The binder covers a largely helical surface of a DUF3168 domain-containing protein from Salmonella enterica, where charged side chains mingle with nonpolar ones. It is a nanobody, numbered here sequentially along its chain. All structures and outcomes below are computed, and none has been checked by experiment.

Target sequence: MTEQAVSASLAAITGMPVYPLALPDKVREGVVFQRISDPPLGIEENTGLVSIRMQVSFVLLDDYSRLLMLDAEVWEVWKKIIHGTLEGQNVQRIDRDGLHQDFQDLDVGNVPHRQYRLVRDYIFICPEDEK

Starting nanobody: QVQLQESGGGLVQAGGSLRLSCAASGITSRYYLMAWYRQTPGKQRERIAIITRRGGTWYVDSVKGRFTISRDDAKNTMYLQMNSLIPEDTAVYYCNLVSFRGSSSDDFWGRGTQVTVSS

Predicted structure:
Amino acid sequence: MTEQAVSASLAAITGMPVYPLALPDKVREGVVFQRISDPPLGIEENTGLVSIRMQVSFVLLDDYSRLLMLDAEVWEVWKKIIHGTLEGQNVQRIDRDGLHQDFQDLDVGNVPHRQYRLVRDYIFICPEDEK
Amino acid sequence: QVQLQESGGGLVQAGGSLRLSCAASGITSRYYLMAWYRQTPGKQRERIAIITRRGGTWYVDSVKGRFTISRDDAKNTMYLQMNSLIPEDTAVYYCNLVSFRGSSSDDFWGRGTQVTVSS
């Protein structure tokens, strides 16, 4: 499961710009993704599968309800991909893990805003040759 | 009490096109998405396309590039434009709506419409 496939799927579902690792300078809203780990699946190895942990961050100004909706929409799409494909790449399944939320107050053009962030871990179980 | 009504199914020759519609009524949530599923006899329902309220989409690979999901917010109606149809697309097509309420969701289903693609 490549970063390109994850990015393309997030963009298609959310309609938002998607960035690797962090929001660019001066960008206040968007979706960020980062590969955290990709170990082989299982203790007894040689399943031919890997467990890829992708951390996805949704970042919005002021609209906490829309933030929750983006998380729910991505999960609704991905949770039913079982022995299927994502952007043409094979996926056995996608699990959802971890949840962290925070905010910071900042000024945009001298106007105060609250920037909300929701961070979710997604676990992609996929063939080792797709990592 | 969400109600979904599909229309536009029928018989079409391979290579042809059809447009399915799903009219939705009774939506009480501000947050929902809509989807098309299909089912052939003896198989489980397969989700083939999703559209969010803001126009975000997803397609299963077998229909990507041939099918287009769209919506008309004014009419609360979702569409599926099916082009370049093949006999393997023969199925009952179901409209689905997923309504979000906090951390939970509810599924609503239409009765389905038959699409038959002849070789």

The binding loops, CDR1 to CDR3, lie along the target helix running from Ser65 to Lys80, and CDR2 also reaches the target's Ala12. Each mutant is compared with the baseline, the best design so far, which begins as the starting nanobody.

## Mutant 1

Is binding to the target preserved with R54E and S103A?

Prediction: No, it is greatly reduced. In the baseline, CDR2's Arg54 forms a salt bridge with target Glu73 while sitting near the like-charged target Arg66. CDR3's Ser103 makes no steady contact. The mutant cannot be placed reliably, perhaps because glutamate turns that salt bridge into a repulsion in this setting.

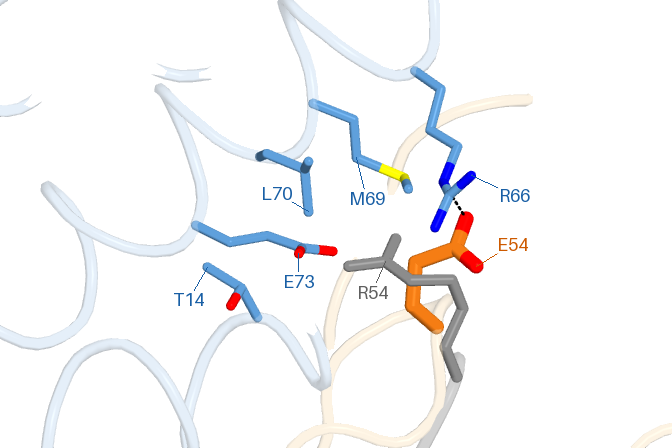
R54E beside target Arg66 and Glu73, with the old side chain gray, the new one orange and target residues blue. The close-ups each come from a single predicted structure, whose polar contacts are dashed; the text counts only contacts that most of the models share.

## Mutant 2

Should G56K with T57D be considered a gain-of-binding mutant?

Prediction: No, it loses heavily. CDR2's Gly56 only grazes target Ala12 and Ile13, while Thr57 hydrogen-bonds to Ala12, backbone to backbone. No dependable pose emerges, and such a close approach may leave little room for charged side chains.

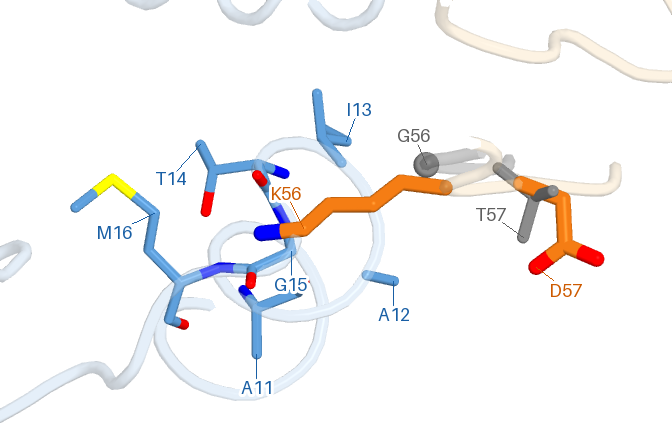
G56K and T57D overlaid on the baseline pose, near target Ala12 and Ile13.

## Mutant 3

Do R54L and W58N confer improved recognition of the target?

Prediction: No, recognition worsens sharply. Leucine cannot keep Arg54's salt bridge, and small, polar asparagine replaces the CDR2 tryptophan that rests on target Val77 and Ile81. Either loss could explain why the placement becomes uncertain.

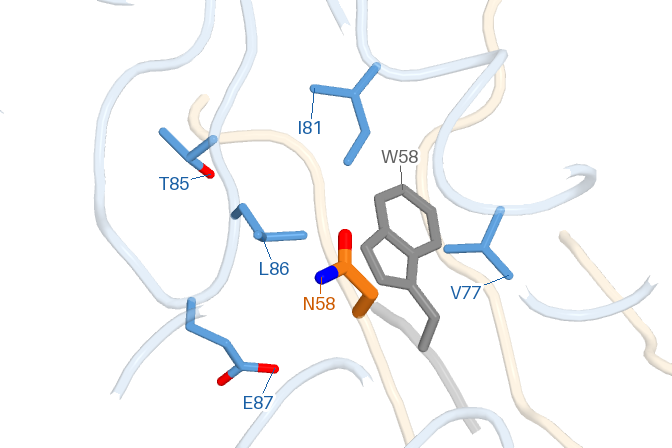
W58N beside target Val77 and Ile81.

## Mutant 4

Does binding survive L33I and F100Y?

Prediction: No, it falls steeply. CDR1's Leu33 lies against target Glu76, and CDR3's Phe100 covers target Ala72, Glu73 and Glu76. Both changes are conservative, yet no convincing complex forms. The fit may be too snug for a shifted branch or an added hydroxyl.

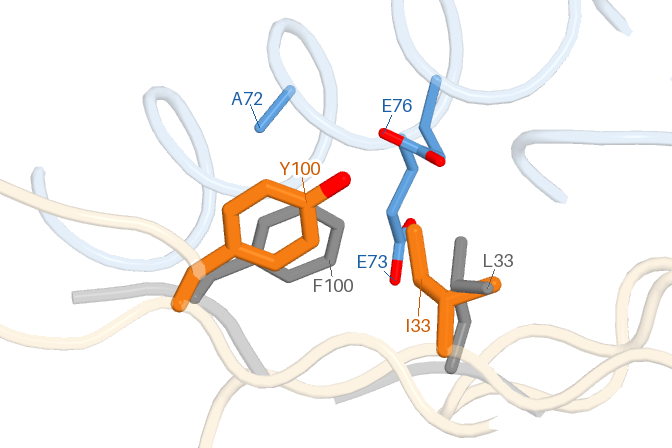
L33I and F100Y overlaid on the baseline pose, with target Ala72, Glu73 and Glu76.

## Mutant 5

Is G56L with F100D a gain-of-binding mutant?

Prediction: No, it suffers a large loss. Leucine adds bulk where Gly56 skims the target, and aspartate swaps Phe100's ring for a negative charge near target Glu73 and Glu76. Crowding or repulsion could account for the lack of a reliable pose.

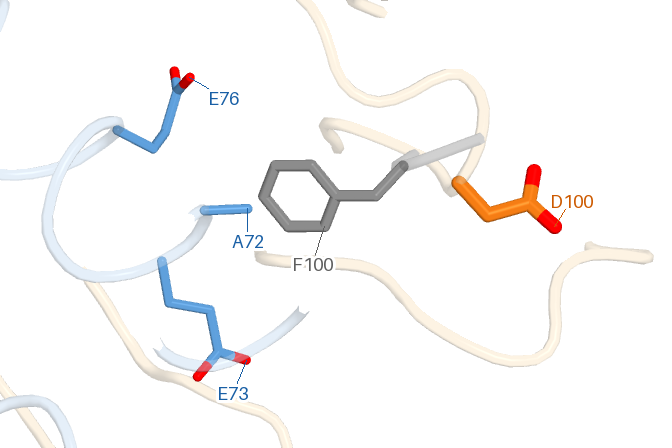
F100D overlaid on the baseline pose, with target Ala72, Glu73 and Glu76.

## Mutant 6

Do Y31V and S105T improve recognition?

Prediction: No, recognition is much poorer. CDR1's Tyr31 leans on target Ser65 and Met69, whereas CDR3's Ser105 just brushes target Glu76. The mutant finds no settled position, possibly because valine cannot cover the methionine as a ring does.

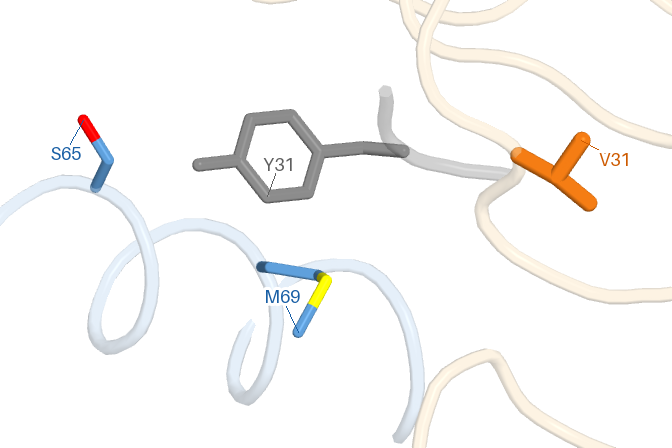
Y31V overlaid on the baseline pose, near target Ser65 and Met69.

## Mutant 7

Is binding preserved with R53S and W58L?

Prediction: Preserved and greatly improved. CDR2's Arg53 has no steady partner, but Ser53 hydrogen-bonds to target Glu73 through both backbone and side chain. Leu58 rests on target Ala12 and Ile13, in place of tryptophan's contacts with Val77 and Ile81.

Nearby, the binder's Thr52 gains packing on target Ile13 and a hydrogen bond to its backbone. The Thr57 bond to Ala12 disappears, as does a salt bridge from framework Lys64 to target Glu87. Smaller side chains may let CDR2 reseat itself, though neither change can be credited alone. Both enter the baseline.

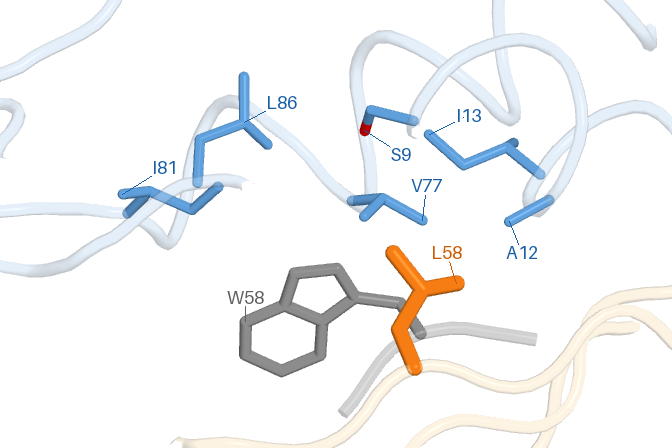
W58L among target Ala12, Ile13, Val77 and Ile81.

## Mutant 8

Should Y31N with L58N count as a gain of binding?

Prediction: No, it is a large loss. Asn31 still touches target Met69, and Asn58 meets target Val77 instead of Ala12 and Ile13. Contact persists, but small polar amides are probably poor partners for these nonpolar surfaces.

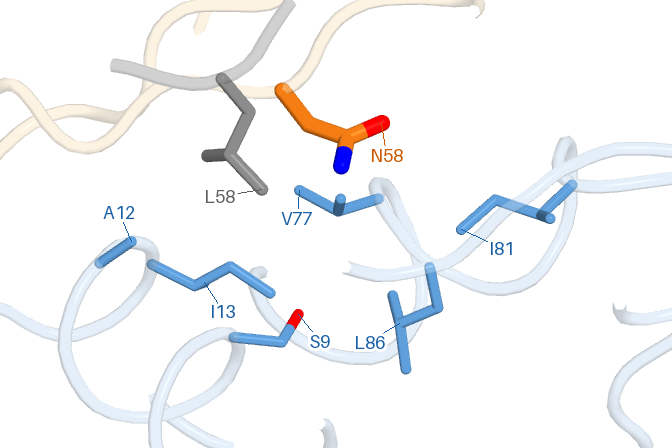
L58N near target Ala12, Ile13 and Val77.

## Mutant 9

Do Y32F and R54E confer improved recognition?

Prediction: Yes, recognition improves. CDR1's residue 32 makes no steady contact in either form. In this baseline, Arg54 touches target Thr14 and sits near Arg66, without its original bridge to Glu73. Glu54 keeps the Thr14 contact and forms a salt bridge with Arg66. The binder's Tyr31 also gains packing on Arg66, and Ser53 on target Met69.

R54E is also part of mutant 1, with a different companion change and a different baseline. Reversing the charge plausibly helps once Ser53 has taken over Glu73. Both changes are kept.

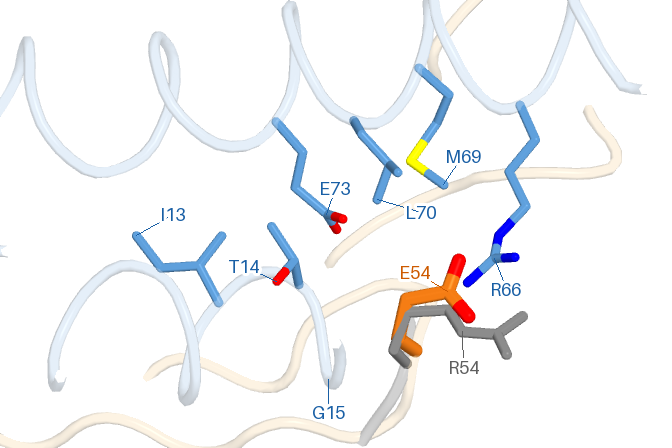
R54E with target Thr14, Arg66 and Glu73.

## Mutant 10

Does binding hold up with L58V and V98K?

Prediction: No, it drops sharply. The nanobody adopts a different pose, in which Val58 leaves target Ala12 and Ile13 and merely skims Arg66 and Met69. CDR3's Val98 lies against target Glu76, but Lys98 finds no steady partner. An opposite charge nearby does not guarantee a salt bridge.

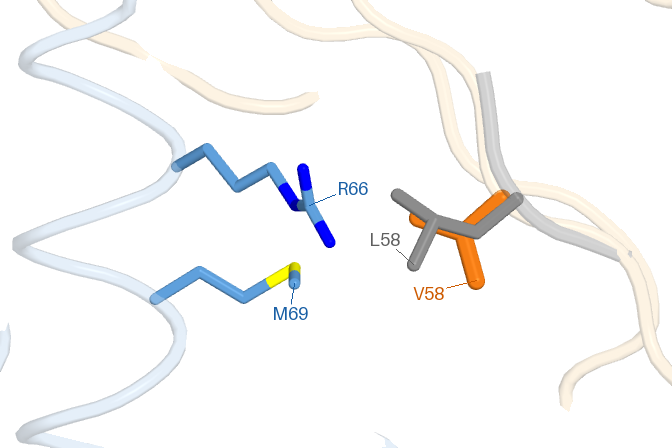
L58V near target Arg66 and Met69, with the baseline binder superimposed on the mutant's pose.

## Mutant 11

Is Y31F with T52L a gain-of-binding mutant?

Prediction: Yes, it gains binding. Phe31 keeps tyrosine's contacts with target Arg66 and Met69 and adds Ser65. Leu52 gives up threonine's hydrogen bond to target Ile13 but still packs on Ile13 and Glu73.

The binder's Glu54 moves its packing from Thr14 to Arg66 and Met69, Leu58 moves from Ile13 to Val77, and framework Tyr37 loses its hydrogen bond to target Lys80. Better nonpolar packing may outweigh the lost bonds. The pair joins the baseline.

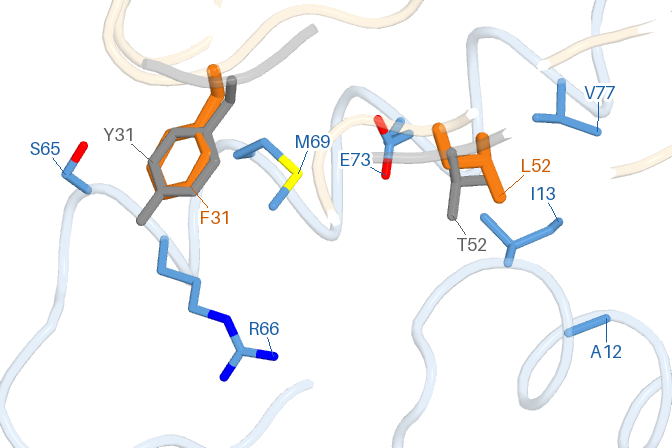
Y31F and T52L with target Ile13, Ser65, Arg66, Met69 and Glu73.

## Mutant 12

Do R30I and L58F improve recognition?

Prediction: No, recognition deteriorates greatly. Isoleucine cannot maintain the salt bridge from CDR1's Arg30 to target Asp63, and a rigid ring may not fit where Leu58 meets target Val77. No trustworthy pose remains to separate these explanations.

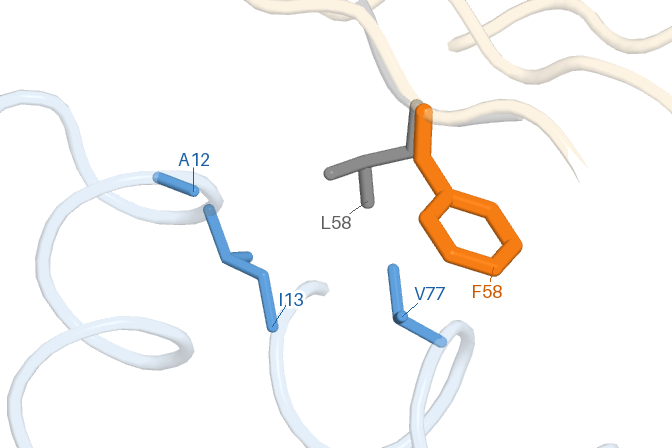
L58F overlaid on the baseline pose, near target Ala12, Ile13 and Val77.

## Mutant 13

Is binding preserved with V98N and F100V?

Prediction: No, it is much reduced. The baseline's Val98 contacts target Glu76, and Phe100 now spans target Met69, Ala72, Glu73 and Glu76. Making one polar and shrinking the other probably weakens CDR3's packing, and the complex is left poorly defined.

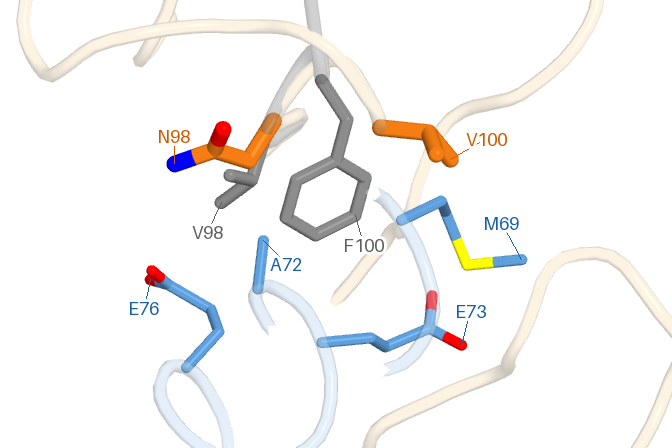
V98N and F100V overlaid on the baseline pose, with target Met69, Ala72, Glu73 and Glu76.

## Mutant 14

Should S53T with E54P be considered a gain of binding?

Prediction: No, it loses a great deal. Threonine adds a methyl group where Ser53 meets target Met69 and Glu73. Proline removes Glu54's bridge to target Arg66 and constrains the backbone. Either could disturb CDR2, and no reliable placement is found.

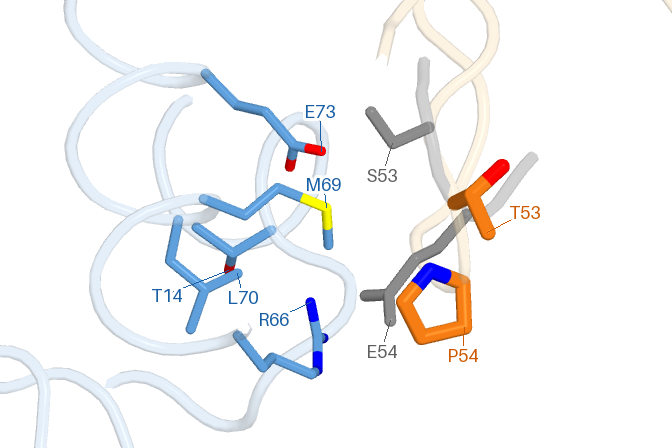
S53T and E54P with target Arg66, Met69 and Glu73.

## Mutant 15

Do F31V and L58V confer improved recognition?

Prediction: No, recognition is far weaker. The baseline's Phe31 covers target Ser65, Arg66 and Met69, and Leu58 reaches target Val77. Valine may be too short for either job, and the mutant has no dependable pose.

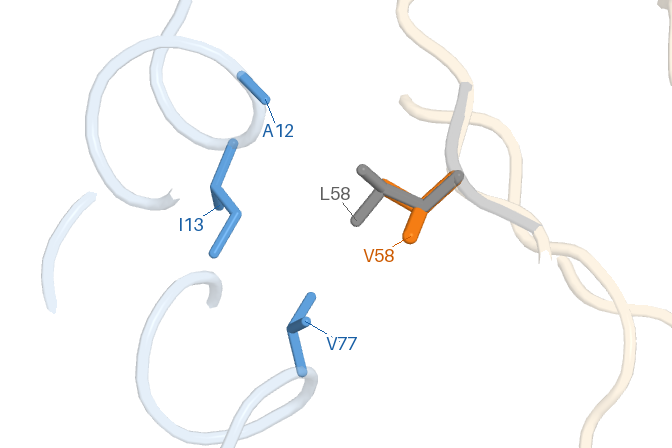
L58V overlaid on the baseline pose, near target Ala12, Ile13 and Val77.

## What the target asks of a binder

The best design is mutant 11, which carries Y31F, Y32F, T52L, R53S, R54E and W58L. Its interface is modelled with confidence, and it is predicted to bind far better than the starting nanobody.

Final nanobody: QVQLQESGGGLVQAGGSLRLSCAASGITSRFFLMAWYRQTPGKQRERIAIILSEGGTLYVDSVKGRFTISRDDAKNTMYLQMNSLIPEDTAVYYCNLVSFRGSSSDDFWGRGTQVTVSS

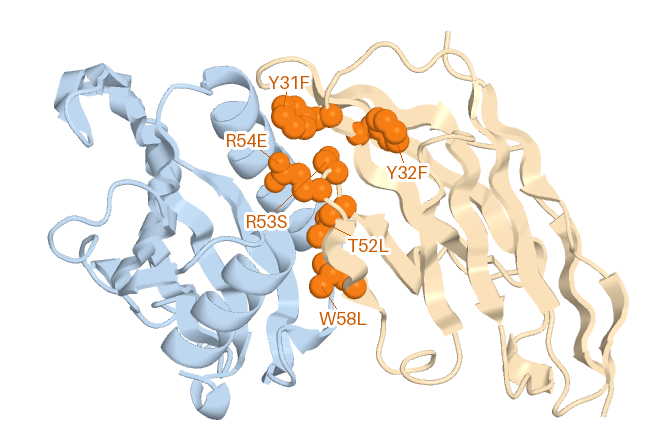
The final complex, with the target pale blue, the binder pale orange and side chains that differ from the start as orange spheres.

Because changes come in pairs, preferences at single positions remain inferences. The predictions favor nonpolar cover along the target helix: an aromatic ring at binder position 31 over Met69, Phe100 across Met69 to Glu76, and Leu33 and Val98 against Glu76. In CDR2 they favor Leu52 against target Ile13 and Glu73, and Leu58 joining Ile50 and framework Arg47 on target Val77.

The favored polar contacts are a small Ser53 bonding to target Glu73, Glu54 pairing with target Arg66 once that serine is present, and Arg30 pairing with target Asp63.

The predictions argue against shrinking the rings at binder positions 31 and 100, adding bulk at Gly56, putting lysine or asparagine at 98, or placing proline at 54. They also discourage even close substitutes for Leu33, Ser53, Leu58 and Phe100, where shape appears to matter as much as general chemistry.